Nanobody design against a Phycisphaerales HTH cro/C1-type protein

Target, an HTH cro/C1-type domain-containing protein from a Phycisphaerales bacterium: MTVSEQLRKAIEDCGLSRFELAKRSGVAESVLSRFVVSGRELRSGNLDQLCKTLGLRLAPAKPAKRGKGQ

Starting nanobody (VHH): QVQLVESGGGLVQPGGSLRLSCAASGITSSINSGGWYRQAPGKQRELVARSWADGDIEYADSVKGRFTISRDNDKSTVYLQMNSLKPEDTAVYYCNILAYSRDTPRIVGSWGQGTQVTVSS

Predicted starting complex, target first:
Amino acid sequence: MTVSEQLRKAIEDCGLSRFELAKRSGVAESVLSRFVVSGRELRSGNLDQLCKTLGLRLAPAKPAKRGKGQ
Amino acid sequence: QVQLVESGGGLVQPGGSLRLSCAASGITSSINSGGWYRQAPGKQRELVARSWADGDIEYADSVKGRFTISRDNDKSTVYLQMNSLKPEDTAVYYCNILAYSRDTPRIVGSWGQGTQVTVSS
Repeated sequence: MTVSEQLRKAIEDCGLSRFELAKRSGVAESVLSRFVVSGRELRSGNLDQLCKTLGLRLAPAKPAKRGKGQ
Repeated sequence: QVQLVESGGGLVQPGGSLRLSCAASGITSSINSGGWYRQAPGKQRELVARSWADGDIEYADSVKGRFTISRDNDKSTVYLQMNSLKPEDTAVYYCNILAYSRDTPRIVGSWGQGTQVTVSS
């Protein structure tokens, strides 16, 4: 899953309404709707505000396989 | 699965106090944010108080000065201290917890089943 796909899922699963999330994050409700429903991209500033509101952080990707997969 | 155990509701007289608790299990770390919402018969669910991920706290205007939200990250629990209760506070109170699920590699929001708070003489 890409970062955008993960964020869309977090927005859907956070239990907050889009109105409430928009109010708290400062990201316009229309921007949230286009991002979640229409698959439009977010500017990095909006991504930052949504992650801050939800408490999301980037983590290193898990190794695809351990080096002993041979 | 994230699971929530709510407790502390009940029947009290006007002016009384209750403390609600919401304990989360099935999460990988402390909660990201948590809050309390309420729904009275015939009304929409409304925010009462929320402790946000950045440490900010939000209260509905109708409860400011009477209710206090807090949390214990070691116990993965969010509390709502309700003082000076009024009949208009009568509702089912729901906890919402935003946390990283142990079962999936992403953050999820979870709702409690609700606890009745009734304020009447």

The site spanned the target's helical residues A10, D13, E20, R24 and K52 to L54, and its loop residues C14 to L16, G55 and L56. In the starting nanobody, numbered sequentially, N32 of CDR1 hydrogen-bonded to the backbone of target L54 and G55. CDR2 lay against target L16 and R24, CDR3 covered target A10, C14, L54 and L56, and the framework reached target G15 and E20.

All structures and binding outcomes here came from computation, and none was measured. Each round was compared with its parent, the best design up to that point.

Round 1 made the replacements S33I in CDR1 and I107P in CDR3, and predicted recognition of the target was better. S33 had made no steady contact, whereas I33 packed on target L54, a natural partner for a hydrophobic side chain. P107 kept the isoleucine's contacts with target A10 and L56 and added Q6. The pose also shifted: binder Y37 moved from target E20 to G15, binder R50 formed a salt bridge with E20, and binder R106 left the like-charged target K9. Both replacements were carried forward, their separate shares unknown.

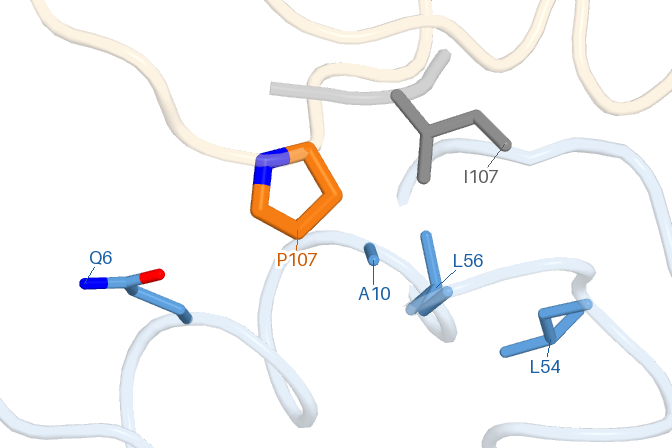
I107P beside target Q6, A10, L54 and L56, with the old side chain gray, the new one orange and target residues blue. The close-ups each come from a single predicted structure, whose polar contacts are dashed; the text goes by what most predictions agree on, which may be fewer bonds.

Round 2 tried D56Y in CDR2 and R106K in CDR3, and the variant was predicted to keep the parent's affinity. Y56 still lay against target R24 but gave up the aspartate's salt bridge, while K106 held target Q6 and lost M1. That salt bridge therefore seemed dispensable, perhaps because an aromatic ring also suits an arginine. The parent stayed.

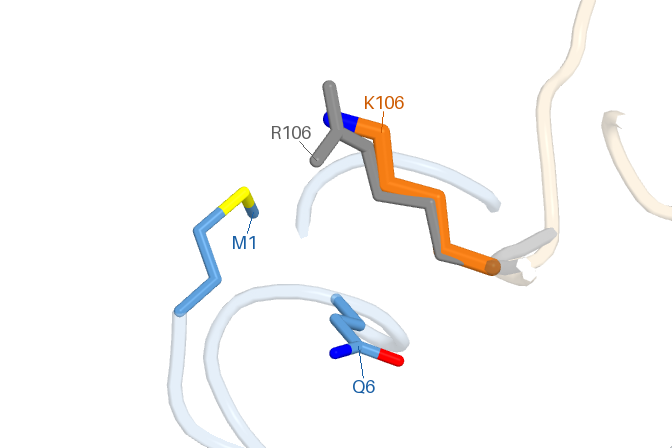
R106K with target M1 and Q6.

Round 3 combined A53P in CDR2 with Y100I in CDR3, and the variant was expected to bind more tightly than the parent. A53 had only grazed target T53, L54 and G55, whereas the proline ring settled on L54 and G55. I100 merely brushed target L56, giving up the tyrosine's packing there and its hydrogen bond to the target R57 backbone. Binder P105 also left target P63. The contacts did not clearly explain the gain, and both replacements were kept.

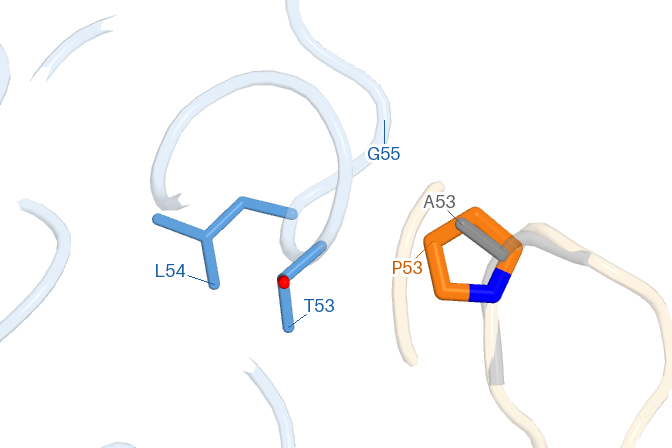
A53P with target T53, L54 and G55.

Round 4 introduced R50M in CDR2 and S110Y in CDR3, and the modelled bond with the target was far weaker than the parent's. No reliable pose emerged. R50 had packed on target L16 and paired with E20, a charge interaction that methionine cannot make. S110 had only skimmed target D13, so a bulky tyrosine there may also have been a poor fit.

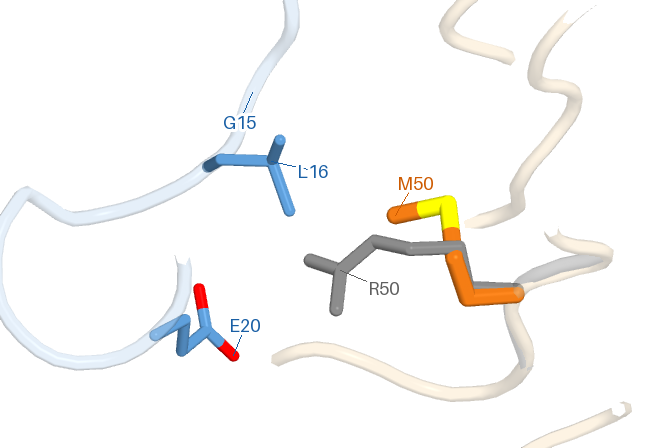
R50M laid onto the parent's pose, with target G15, L16 and E20.

Round 5 paired the reversion P53A with G109A in CDR3, and predicted recognition was intact. A53 went back to grazing target T53, L54 and G55, while the new methyl group at 109 turned a faint contact with target D13 and C14 into packing. A loss and a gain may have cancelled, or both may have mattered little. The parent stayed.

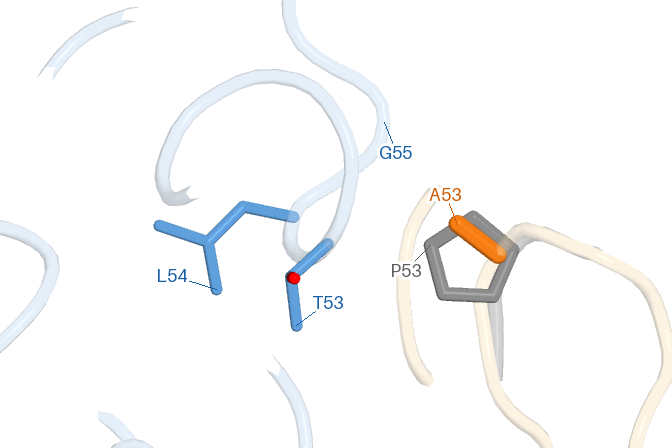
P53A with target T53, L54 and G55.

Round 6 made S101E, P105G and G109A, all in CDR3, and the variant was predicted to gain affinity. A109 again packed on target D13 and C14, this time with binder P53 in place. Position 101 had no steady contact before or after, position 105 still just brushed target K62, and binder N96 lost a hydrogen bond to the target G15 backbone. The alanine supplied the only visible new packing, although the other replacements could have acted through loop shape or charge. All three were carried forward.

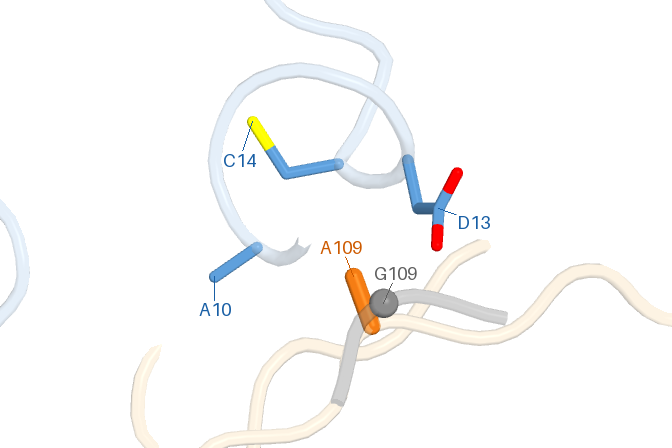
G109A with target A10, D13 and C14.

Round 7 tried I33H and I100V, and the variant was expected to bind far less tightly than the parent. The more polar H33 left target L54 for L16, and the shorter V100 lost the light touch on target L56. Binder N96 regained its bond to target G15, which did not compensate. Weaker hydrophobic cover of target L54 and L56 was a plausible cause.

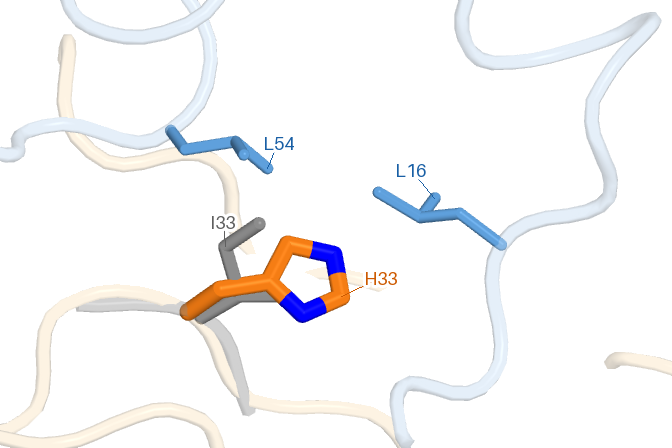
I33H with target L16 and L54.

Round 8 put L98D and P107D into CDR3, and the computed bond was far weaker than the parent's. The complex had no dependable pose. L98 had rested on target L54, and P107 on target Q6 and L56. Carboxylates are costly to bury against leucines, and the nearby target D13 may have repelled them.

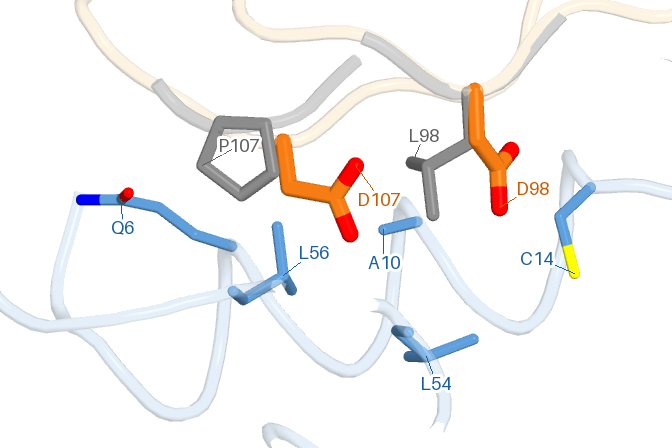
P107D and L98D laid onto the parent's pose, with target Q6, A10, C14, L54 and L56.

Round 9 made R50K and, in CDR3, T104F, and predicted recognition was much poorer. K50 still packed on target L16 but lost the salt bridge to E20, while F104, like the threonine, hardly met target K62. Binder N96 again bonded to target G15. The result suggested that position 50 needed arginine's reach and geometry as well as its charge, though an effect of F104 was not excluded.

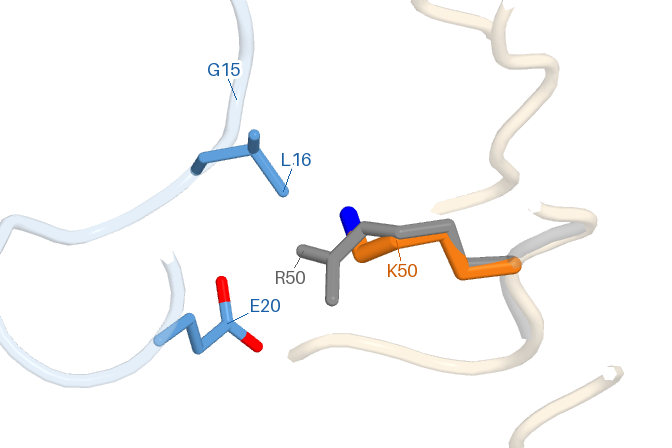
R50K with target G15, L16 and E20.

Round 10 combined I100V, R106L and P107R, and the variant was predicted to lose much of its affinity. It could not be placed with confidence. In the parent, I100 had brushed target L56, R106 had lain on target M1 and Q6, and P107 on target Q6 and L56. Exchanging a compact, rigid proline for a long charged chain probably suited this patch poorly, but the effects could not be separated.

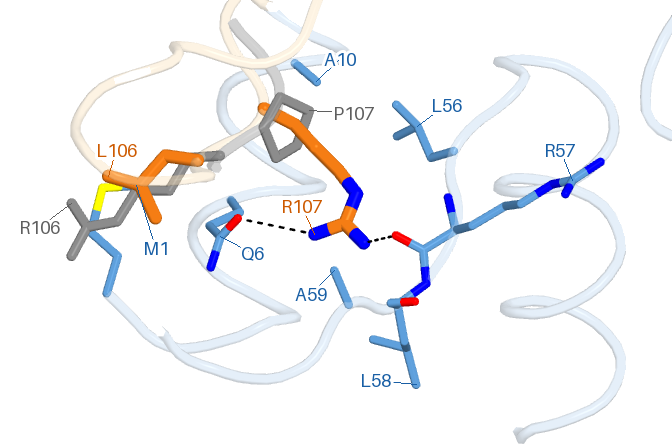
P107R and R106L with target M1, Q6, A10 and L56 to A59.

Round 11 made R50N and W52Q in CDR2, and the variant was expected to bind far less tightly. No convincing pose was found. R50 had engaged target L16 and E20, and W52 had spread across target L16, R24 and T53. Small neutral amides could probably replace neither the salt bridge nor the broad aromatic face.

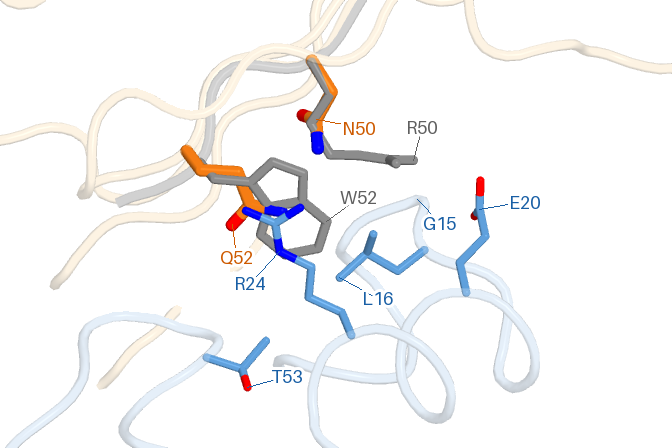
W52Q and R50N laid onto the parent's pose, with target G15, L16, E20, R24 and T53.

Round 12 tried N96Y and P107V in CDR3, and the modelled bond was far weaker than the parent's. Y96 still packed on target C14, but its backbone hydrogen-bond partner changed from target D13 to C14. V107 kept target L56 and traded Q6 for A10. Binder L98 picked up target C14, while binder Y37 lost target G15 and binder P53 lost target L54. The larger ring may have pushed the neighbouring framework off the target loop.

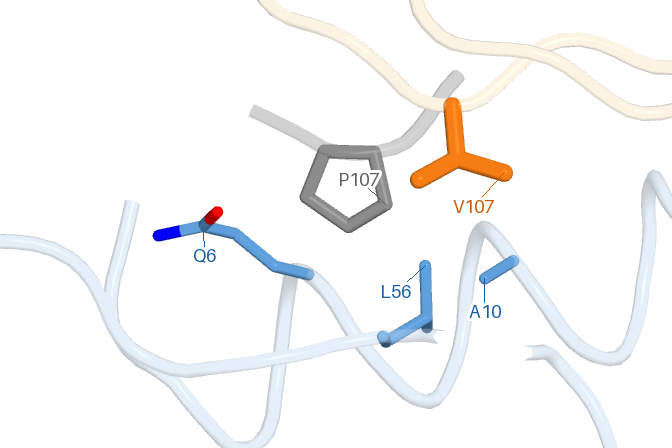
P107V with target Q6, A10 and L56.

Round 13 made W52F and L98F, and predicted recognition was much poorer. F52 held target L16 and R24 but no longer reached T53. F98 extended from target L54 to A10, D13 and C14, and binder R50 gained a bond to the target G15 backbone. However, binder I33 came off target L54 and binder Y37 off G15, so the phenylalanine's wider contact may have come at its neighbours' expense.

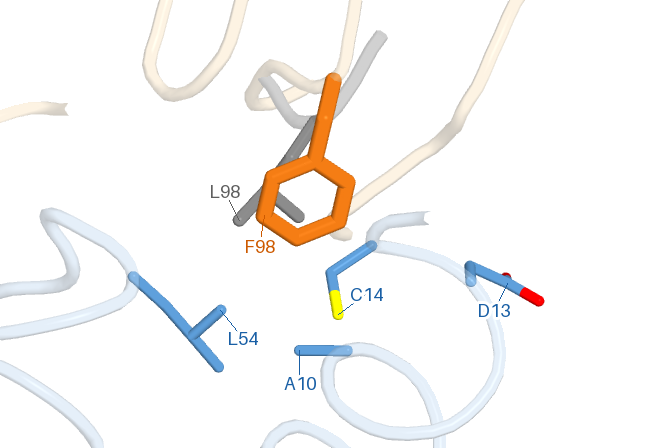
L98F with target A10, D13, C14 and L54.

Round 14 paired N96Q with L98F, and the variant was predicted to lose much of its affinity. The longer Q96 lost the hydrogen bond to the target D13 backbone and only skimmed target C14 and G15. F98 packed on target C14 as well as L54, while binder R106 left target Q6. Binder Y37 lost target G15, as in round 13, strengthening the suspicion that phenylalanine crowded this spot.

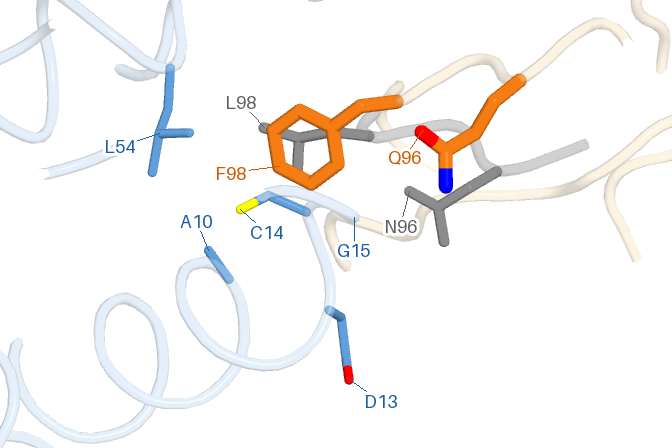
L98F and N96Q with target A10, D13, C14, G15 and L54.

Round 15 made P53G and N96S, and the variant was expected to bind less tightly than the parent. G53 gave up the proline's packing on target L54 and G55. S96 lost the bond to the target D13 backbone and scarcely reached C14. Both smaller residues probably left gaps.

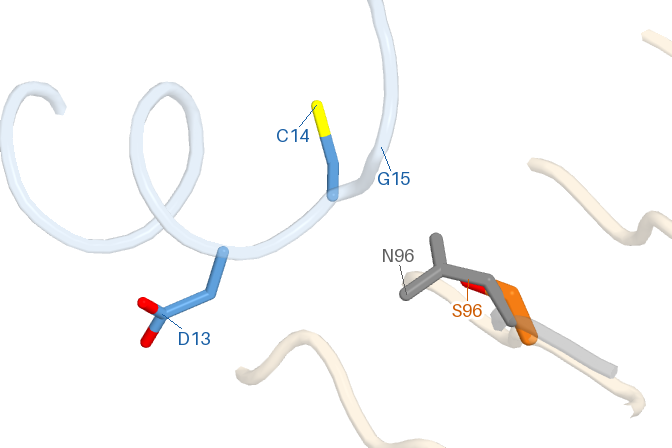
N96S with target D13, C14 and G15.

Round 16 tried R50W and N96E, and the computed bond was far weaker than the parent's. No pose could be trusted. Tryptophan could not reproduce the salt bridge from R50 to target E20. Unlike asparagine, a charged glutamate could not donate a hydrogen bond to the target D13 backbone, and it would have sat near that residue's own negative charge.

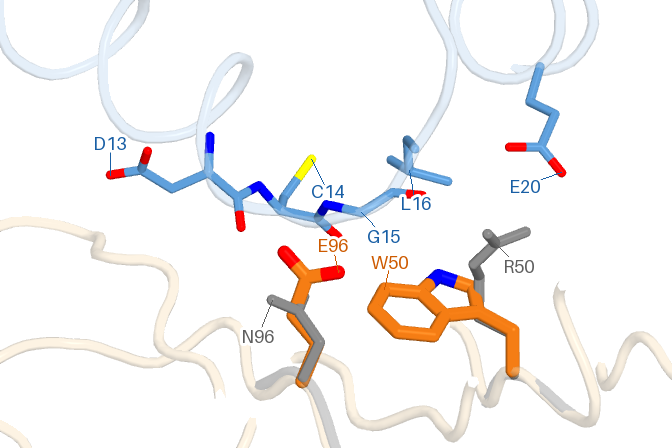
N96E and R50W laid onto the parent's pose, with target D13, C14, G15, L16 and E20.

Round 17 made P107S and A109W, and predicted recognition was much poorer. The variant found no well-defined pose. Serine offered little of the nonpolar surface that P107 had laid on target Q6 and L56, and tryptophan was probably too large for the place A109 had filled against target D13 and C14.

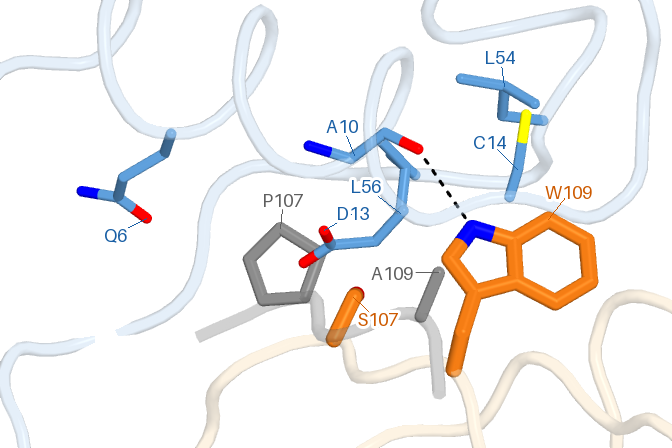
A109W and P107S laid onto the parent's pose, with target Q6, A10, D13, C14, L54 and L56.

Round 18 combined I100E with P107L, and the variant was predicted to lose affinity. E100 gave up the light contact with target L56. L107 packed on target A10 and L56, and its backbone hydrogen-bonded to target Q6 where the proline had packed. Binder I33 lost target L54, so reduced hydrophobic cover may have outweighed the new bond.

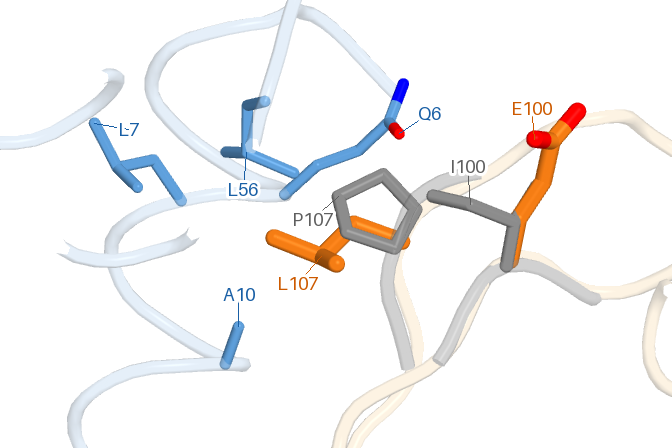
P107L and I100E with target Q6, L7, A10 and L56.

Round 19 made P53Y and R106F, and the variant was expected to bind more tightly than the parent. Y53 kept the packing on target L54 and G55 and added a hydrogen bond to the target K52 backbone. F106 covered target M1 and Q6 as the arginine had, with an uncharged ring that plausibly suited methionine better. Binder N96 also regained its bond to target G15. Both replacements were kept, with the credit unresolved between them.

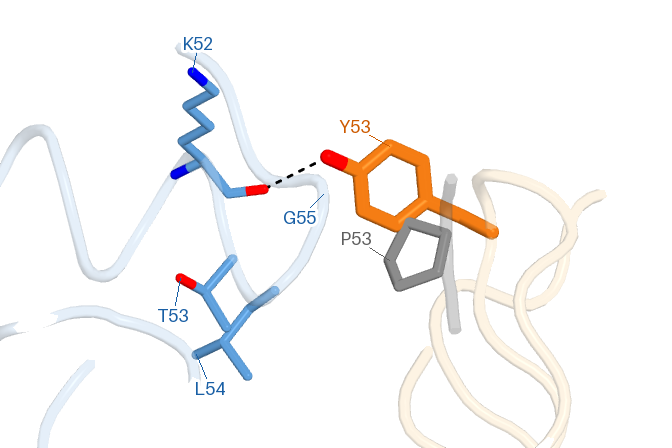
P53Y with target K52, T53, L54 and G55.

The round 19 variant was the best overall, with a confidently modelled interface and far better predicted binding than the start. It carried S33I, A53Y, Y100I, S101E, P105G, R106F, I107P and G109A.

Final nanobody: QVQLVESGGGLVQPGGSLRLSCAASGITSSINIGGWYRQAPGKQRELVARSWYDGDIEYADSVKGRFTISRDNDKSTVYLQMNSLKPEDTAVYYCNILAIERDTGFPVASWGQGTQVTVSS

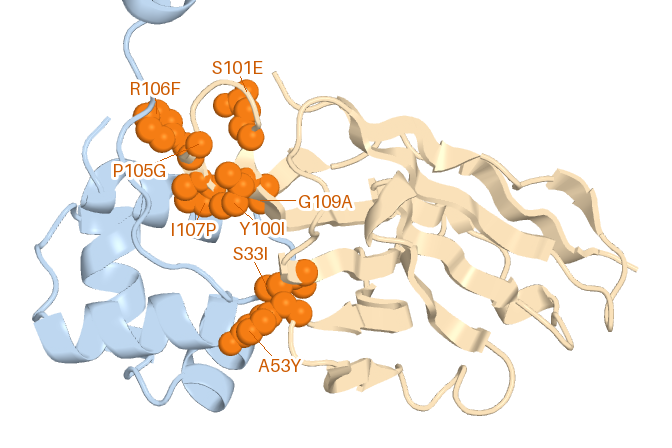
The whole final complex, with the target pale blue, the binder pale orange and side chains that differ from the start as orange spheres.

The predictions favored close hydrophobic cover of target L54 and L56, supplied by binder I33, L98 and P107. Binder Y53 added packing and a backbone hydrogen bond at the edge of that patch, and F106 covered target M1 and Q6. Around target L16, E20 and R24, they favored arginine at binder position 50 and tryptophan at 52, with D54 and D56 pairing with R24, although the charge at 56 appeared optional. Along target D13 to G15, they favored an exact fit: asparagine at binder 96 for backbone hydrogen bonds, a small alanine at 109, and framework Y37 and W111 resting on G15.

The models disfavored variants that replaced binder R50, W52 or N96, put charge at 98 or 107, or added aromatic bulk at 96, 98 or 109. Added contacts did not help when existing ones on target G15 or L54 were lost. Because every round changed more than one residue, these preferences remained inferences from combinations.